# Reading a nanobody interface, mutation by mutation

The target is a GDYXXLXY domain-containing protein from Nitratireductor sp., possibly just one domain of it.

Target sequence: MKIKWILGGALLAVLLQSAALGKIIWDRHSLLENGREVVLQSAMVDPRDLFRGHYVTLNLSVGAMAEGTFTIDGELKTGEDIFVSLKPGEDGFWIADTLHAAMPENPSAPVLRGRLISERAVTGENGPRYVIRFPFDRYFADKTRARDLEKVRNDRKLGVIISVGENGEGAVKGISVDGDLVYVERVF

The binder is a 122-residue nanobody with this starting sequence: QVQLQESGGGSVQAGGSLKLSCAASGRTFFAFSIGWFRQAPGQDREFVATISLSGPTKYADSVKGRFTISRDNAKNTGYLQMNSLKPEDTAVYYCAALLSYRKPSEDEALYWGQGTQVTVSS

The predicted pose of the binder on its target:
């Protein structure tokens, strides 16, 4: 009887852990399927990322912004989450509209949650620089996809398609080069 | 500001086909999900089809199997191929840039075209 209760407890723990993993997978699927889609501009992929074998670092333009290109709503604190409302830019890439200290209620625009890393003046004409990290800026890609991203020439525009959820979560849905779609993540 | 322009409308007999085009100003088409909506006289504007900027498509039940949406970002253009047309398909067709391809509603539209008339006669 005692051994059966121990085995029953272990089975329950496995089932609970499996349910938690299932929820994570479902939430990711729902984000990719139902989110609002934006395309963010990224700098070229660092060739050294191919030798790591784990991820490609996306240097998103919205992750390093000069002051004066957006509005600030509330008190932004380094080391804390902030929320970036997005709008279409003139060249098609989506850009920051407002940086919020708290998630806006019922936003009419896509809003991404990020972490404010630094709020730092840049000497010269550009003004202060805001550095924001996003969970999806370390994109785990297979070796073939990572190699194709590394081949993109410096004079071409790398676009990262992000599906944006209602809570500000983002997931990479695909990659474009000069507006041409080169990769699409499967949504199942 | 992005401007959308539809073309390819016209008159056709029932069972016929038409192909609508939607062109965007500048080289901005790649940045949007694209939807087609239609409005018959005296009716509310209704969803027809969407195509995500990442590729997936969605269709209204009334047109599924007969209409095909596509996009060509290199040509800065989207298309709606309409086959097996019925008199019920008579409407002004609008192209829209959308925030979401999955929940295509007027509330999710950023930009609208001016519309193109499609008339299907018996």
């Amino acid at each position: 009887m005692k051994i059966k209760w121990i085995l029953g407890g272990a089975l329950l723990a496995v089932l609970l852990q499996s349910a938690a993993l299932g929820k994570i997978i479902w939430d990711r699927h729902s984000l990719l399927e139902n989110g609002r889609e934006v395309v963010l501009q990224s700098a070229m992929v660092d060739p050294r990322d191919l030798f790591r074998g784990h991820y490609v670092t996306l240097n998103l333009s919205v992750g390093a912004m000069a002051e004066g290109t957006f509005t600030i709503d509330g008190e932004l604190k380094t080391g804390e989450d902030i929320f970036v409302s997005l709008k279409p830019g003139e060249d098609g890439f989506w850009i920051a509209d407002t940086l919020h200290a708290a998630m806006p209620e019922n936003p009419s625009a896509p809003v991404l949650r990020g972490r404010l890393i630094s709020e730092r003046a840049v000497t010269g004409e550009n003004g202060p620089r805001y550095v924001i990290r996003f969970p999806f800026d370390r994109y785990f890609a297979d070796k073939t996809r990572a190699r194709d991203l590394e081949k993109v020439r410096n004079d071409r525009k790398l676009g990262v398609i992000i599906s944006v959820g209602e809570n500000g979560e983002g997931a990479v849905k695909g990659i474009s080069v000069d507006g041409d779609l080169v990769y699409v993540e499967r949504v199942f | 500001q992005v401007q959308l322009q539809e073309s390819g409308g016209g008159s056709v007999q029932a069972g016929g086909s038409l192909k609508l085009s939607c062109a965007a100003s500048g080289r901005t088409f790649f940045a949007f999900s694209i939807g087609w909506f239609r409005q018959a006289p005296g009716q509310d504007r209704e969803f027809v089809a969407t195509i995500s900027l990442s590729g997936p498509t969605k269709y209204a039940d009334s047109v599924k199997g007969r209409f095909t949406i596509s996009r060509d970002n290199a040509k800065n253009t989207g298309y709606l191929q309409m086959n097996s047309l019925k008199p019920e398909d008579t409407a002004v067709y609008y192209c829209a840039a959308l925030l979401s391809y999955r929940k295509p509603s007027e509330d999710e539209a950023l930009y609208w075209g001016q519309g193109t008339q499609v008339t299907v006669s018996s």

The site lies largely on the target's strands, where charged Arg36 and Glu37 accompany hydrophobic Val39, Phe93, Trp94 and Ile161. The nanobody meets it with all three binding loops, CDR1 to CDR3. Numbering is sequential along each chain and follows no antibody scheme.

Every structure and binding effect here is computed, not measured. Each mutant is built on and compared with the best design so far, called the reference.

## 1. S52T

Problem: How does binding shift, if at all, with S52T?

Solution: It is predicted to shift sharply downward. In CDR2, threonine keeps serine's hydrogen bond to target Glu37 and adds packing. Despite gains elsewhere, binder Ser33 and Leu99 lose their hydrogen bonds to Glu37, suggesting that the extra methyl group unsettles a closely fitted network.

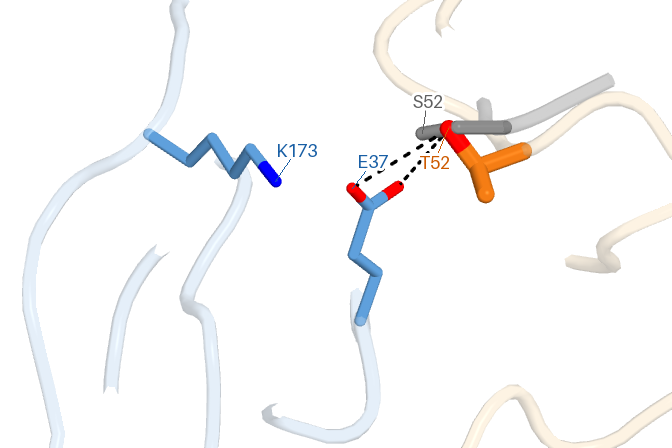
S52T beside target Glu37 and Lys173, with the old side chain gray, the new one orange and target residues blue. The close-ups each come from a single predicted structure, whose polar contacts are dashed; the text counts only contacts that most of the models share.

## 2. S100T/Y101L

Problem: Is S100T/Y101L beneficial, detrimental or neutral?

Solution: Detrimental, by prediction. Both original CDR3 residues only graze the target. Thr100 still does, while Leu101 makes no lasting contact. Binder Ser33 and Leu99 again lose their hydrogen bonds to target Glu37, though neither mutation can be blamed alone.

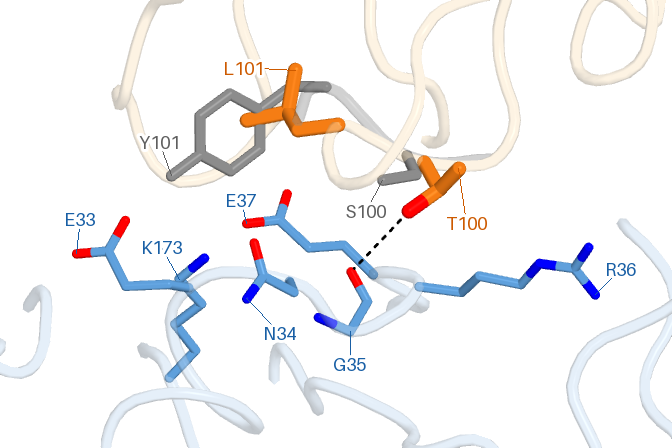
S100T/Y101L near target Glu33 through Glu37.

## 3. S52R

Problem: Which binds more tightly, S52R or the reference?

Solution: The reference is predicted to. Arginine replaces serine's hydrogen bond to target Glu37 with a salt bridge and reaches the backbone of target Glu33 and Gly35. However, it brings positive charge near target Lys173, and the same Ser33 and Leu99 bonds disappear. As with threonine, extra bulk may be the trouble.

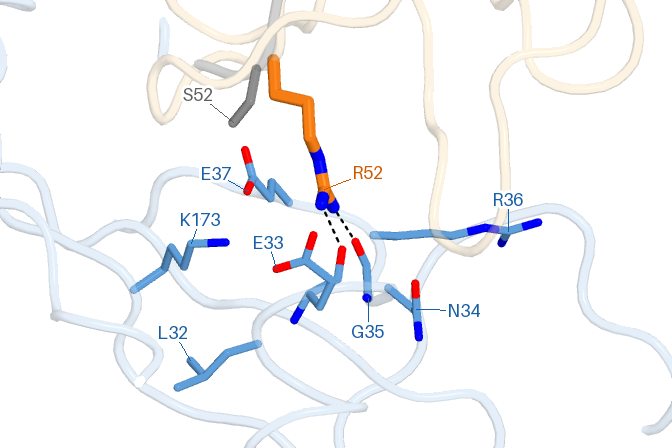
S52R with target Glu33, Gly35, Glu37 and Lys173.

## 4. E108D

Problem: Is the effect of E108D on affinity enhancing, neutral or detrimental?

Solution: The computed effect is detrimental. Aspartate preserves this CDR3 position's salt bridge to target Arg36, but binder Ser33 and Ser52 lose their hydrogen bonds to target Glu37. Reaching the arginine with a shorter side chain may pull the binder out of alignment.

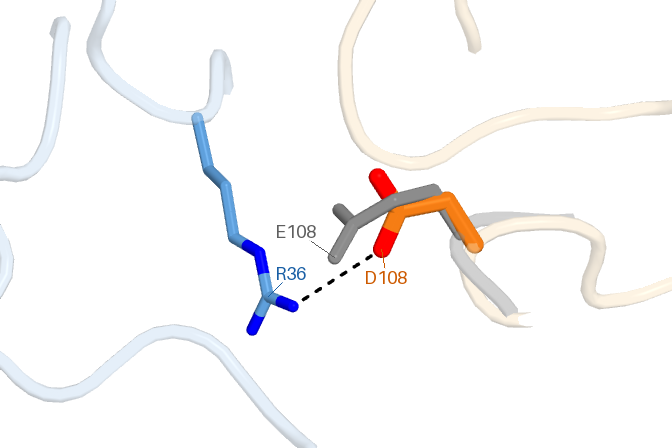
E108D beside target Arg36.

## 5. L53K

Problem: Does L53K move binding up, down or not at all?

Solution: Far down, the prediction says. In CDR2, Leu53 rests against target Glu37 and Ile161, whereas the lysine mutant cannot be placed reliably. Burying a charge beside isoleucine could be costly, but there are no dependable contacts to confirm that.

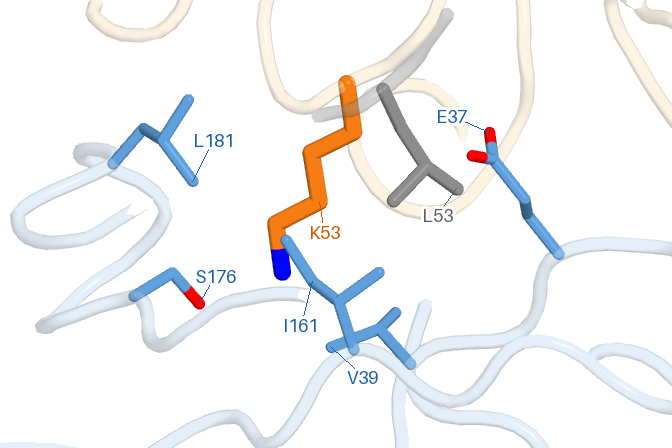
L53K laid onto the reference's pose, near target Glu37, Val39 and Ile161.

## 6. A31V/L110W

Problem: Which label suits A31V/L110W: beneficial, detrimental or neutral?

Solution: Neutral, as modelled. In CDR1, Val31 retains alanine's contacts with target Gly92 and Trp94 and adds Val39. In CDR3, Trp110 keeps leucine's contact with target Trp94 and adds Pro88 and Ala109. Binder Phe30 meanwhile leaves target Gly179. The added packing brings no clear gain, so neither mutation is kept.

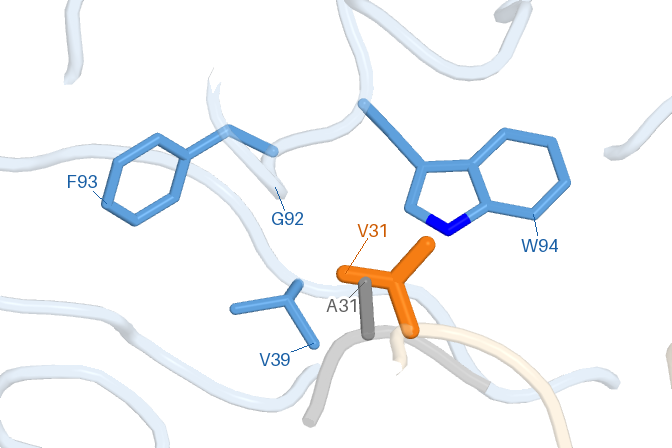
A31V among target Val39, Gly92, Phe93 and Trp94.

## 7. E108Q

Problem: Does E108Q or the reference hold the target more tightly?

Solution: The reference, by a wide predicted margin. Glutamine has roughly glutamate's shape but lacks the charge for a salt bridge to target Arg36. The mutant's placement is uncertain, so the importance of that charge is an inference.

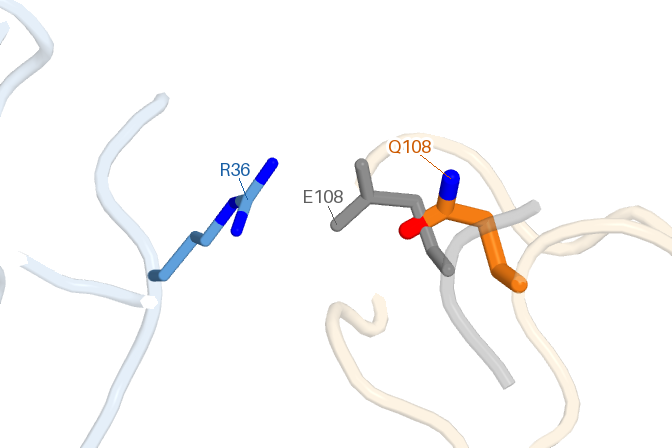
E108Q beside target Arg36.

## 8. L99E

Problem: How should the effect of L99E on affinity be classified?

Solution: As strongly detrimental, by prediction. In CDR3, Leu99 lies against target Arg36, Trp94 and Pro110 and shares a backbone hydrogen bond with Glu37. Glutamate trades all this for a salt bridge to Arg36, while binder Glu108 loses its own. The two acids appear to compete for one partner.

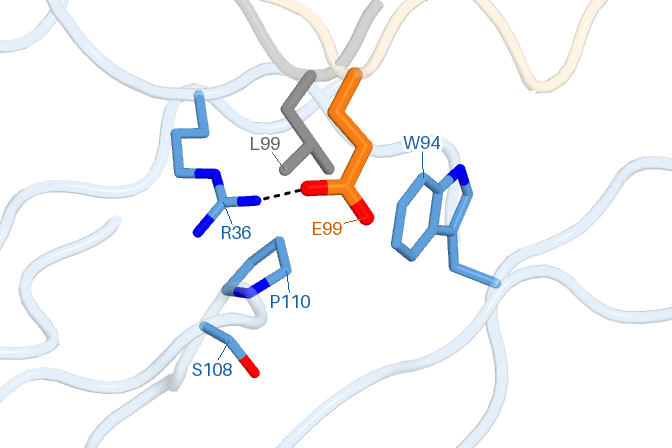
L99E with target Arg36, Trp94, Ser108 and Pro110.

## 9. E108S

Problem: Which way, if any, does binding shift with E108S?

Solution: Steeply downward, according to the prediction. Serine is short and uncharged, so it cannot reproduce glutamate's salt bridge to target Arg36. No trustworthy arrangement of the complex emerges to show what else changes.

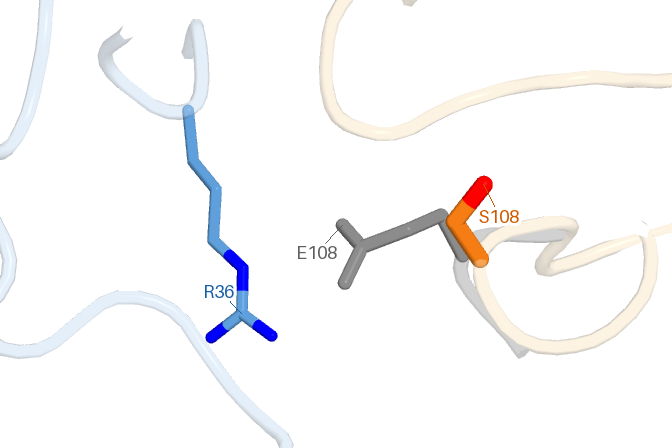
E108S laid onto the reference's pose, beside target Arg36.

## 10. F30L/G55V

Problem: Would you call F30L/G55V beneficial, detrimental or neutral?

Solution: Its predicted effect is highly detrimental. In CDR1, Phe30 covers target Gly92, Phe93 and Gly179, and leucine keeps only Gly179. In CDR2, Gly55 brushes target Leu181, whereas valine brushes Lys173. Either the lost aromatic packing or the loss of glycine's flexibility could be responsible.

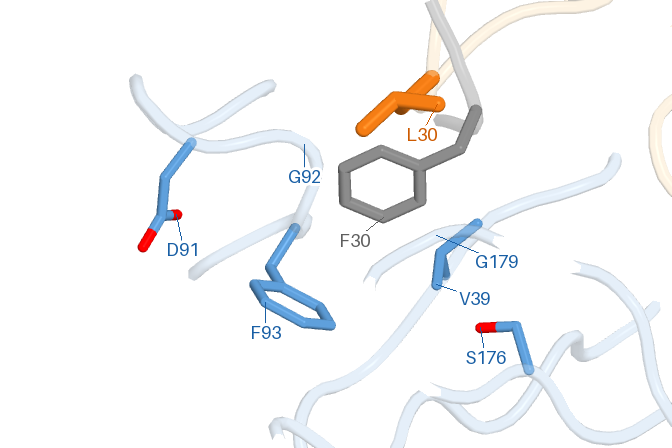
F30L near target Gly92, Phe93 and Gly179.

## 11. L53F

Problem: Between L53F and the reference, which is the tighter binder?

Solution: The reference is expected to be much tighter. Phenylalanine is hydrophobic too, but its rigid ring may not fit where leucine meets target Glu37 and Ile161. Without a reliable binding geometry, that explanation stays tentative.

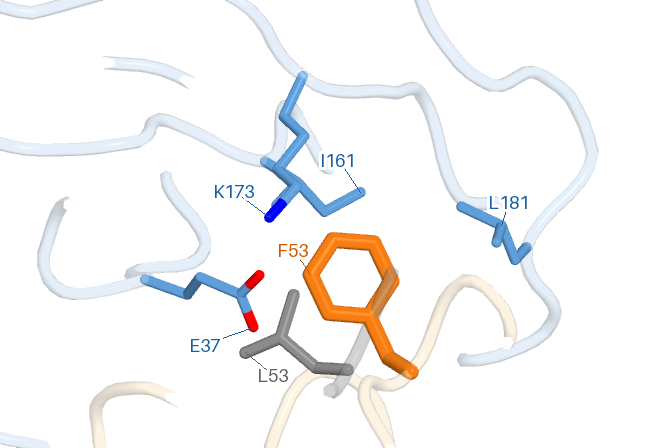
L53F with target Glu37, Ile161, Lys173 and Leu181.

## 12. Y101W

Problem: Is Y101W enhancing, neutral or detrimental for affinity?

Solution: Enhancing, as computed, and this mutant becomes the reference. Tyrosine only skims target Glu33, Glu37 and Lys173. Tryptophan settles against Glu37 and hydrogen bonds to it, plausibly because its indole offers both a broad face and an NH donor.

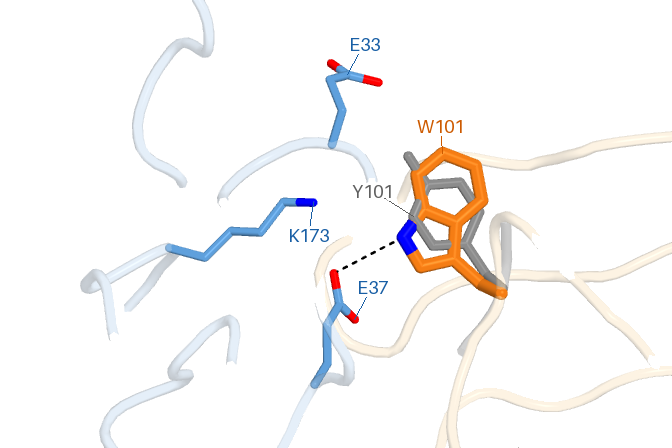
Y101W near target Glu33, Glu37 and Lys173.

## 13. S54T/L99Q

Problem: How does binding respond to S54T/L99Q?

Solution: It is predicted to rise, and both mutations join Y101W in the reference. In CDR2, Thr54 gives up serine's hydrogen bond to target Glu37 but extends its packing from Lys173 to Ile161, Leu181 and Val184. Binder Gln99 keeps leucine's contacts and adds a hydrogen bond to the backbone of target Ser108. Unlike glutamate, this neutral amide leaves binder Glu108 paired with target Arg36. Either mutation, or both, may supply the gain.

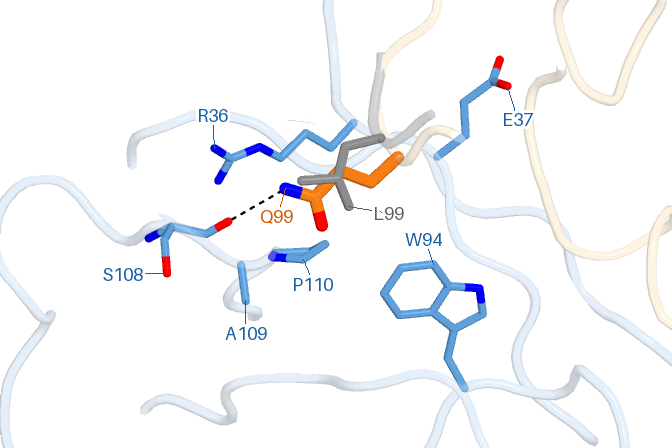
L99Q among target Arg36, Trp94, Ser108 and Pro110.

## 14. F30S

Problem: Does F30S count as beneficial, detrimental or neutral?

Solution: Neutral, by prediction, so the reference stays. Serine keeps the contact with target Gly179 but loses phenylalanine's contacts with Val39, Gly92 and Phe93. The contacts do not explain why this costs so little.

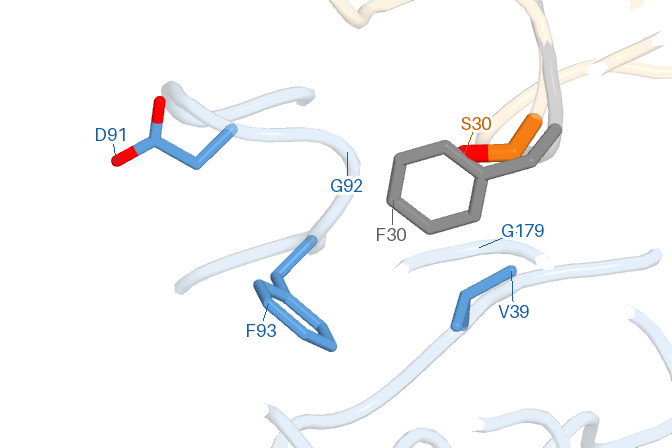
F30S near target Val39, Gly92, Phe93 and Gly179.

## 15. L110I

Problem: Which binds better, L110I or the reference?

Solution: Neither, as their predicted binding looks equivalent, and Leu110 stays. Isoleucine preserves the packing against target Trp94 and also reaches Pro88. One hydrophobic side chain seems able to stand in for another here.

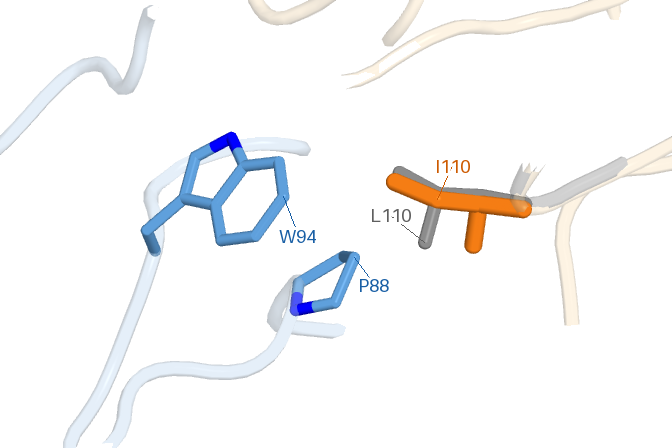
L110I beside target Pro88 and Trp94.

## 16. F30W/L110D

Problem: Does F30W/L110D enhance affinity, harm it or leave it alone?

Solution: It is predicted to harm it greatly. Trp30 keeps phenylalanine's contacts except target Gly92, while Asp110 loses leucine's packing against target Trp94. Hydrogen bonds from binder Ala31 and Trp101 also vanish. A carboxylate probably suits this hydrophobic patch poorly, though the bulkier Trp30 may contribute.

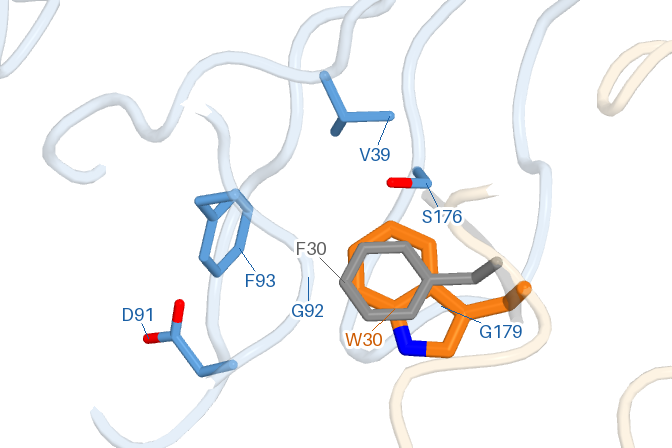
F30W near target Val39, Gly92, Phe93 and Gly179.

## 17. W101Y/E108T

Problem: What shift in binding, if any, comes with W101Y/E108T?

Solution: A large predicted drop. Tyr101 hydrogen bonds to target Glu33 in place of tryptophan's hold on Glu37, and Thr108 loses the salt bridge to target Arg36. Earlier single mutants suggest that both changes hurt, but their shares cannot be separated.

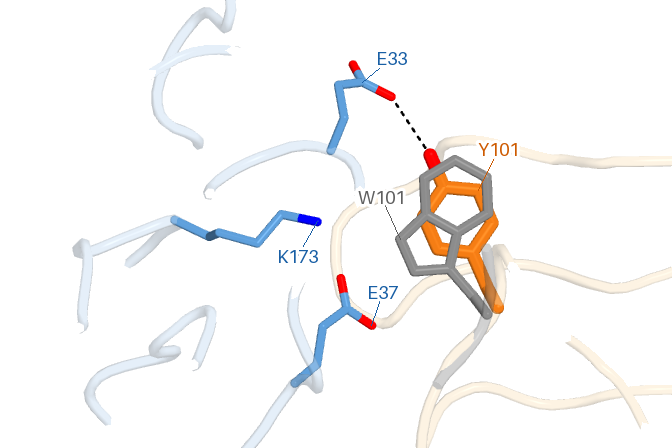
W101Y near target Glu33, Glu37 and Lys173.

## The final design

The best design carries S54T/L99Q/Y101W. It is predicted to bind far better than the starting nanobody, with a confidently modelled interface.

Final sequence: QVQLQESGGGSVQAGGSLKLSCAASGRTFFAFSIGWFRQAPGQDREFVATISLTGPTKYADSVKGRFTISRDNAKNTGYLQMNSLKPEDTAVYYCAALQSWRKPSEDEALYWGQGTQVTVSS

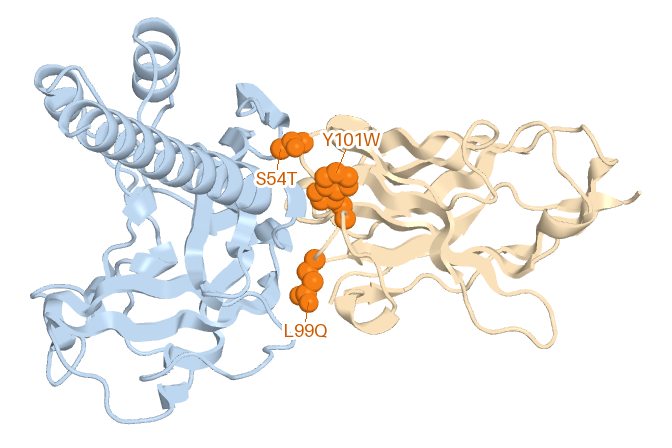
The final complex, with the target pale blue, the binder pale orange and the S54T/L99Q/Y101W side chains as orange spheres.

## What this target wants

The predictions favor a binder organized around target Arg36 and Glu37. Arg36 pairs best with glutamate at binder position 108, where a shorter acid fares worse and uncharged replacements far worse. Glu37 is served by hydrogen bonds from binder Ser33, a small Ser52 and the indole of Trp101, with Leu53 packed alongside. Binder Thr54 and Gln99 are favored as a pair, offering compact packing and a neutral hydrogen-bonding amide.

Around target Gly92 and Trp94, CDR1 and a hydrophobic residue at binder position 110 supply the packing. This region appears more tolerant, accepting Ser30 or Ile110, although extra contact there brings no clear predicted reward.

The predictions argue against enlarging binder position 52, placing lysine or phenylalanine at 53, or adding a competing acid at 99. An acid at 110 is also suspect, though it appears only in a double mutant.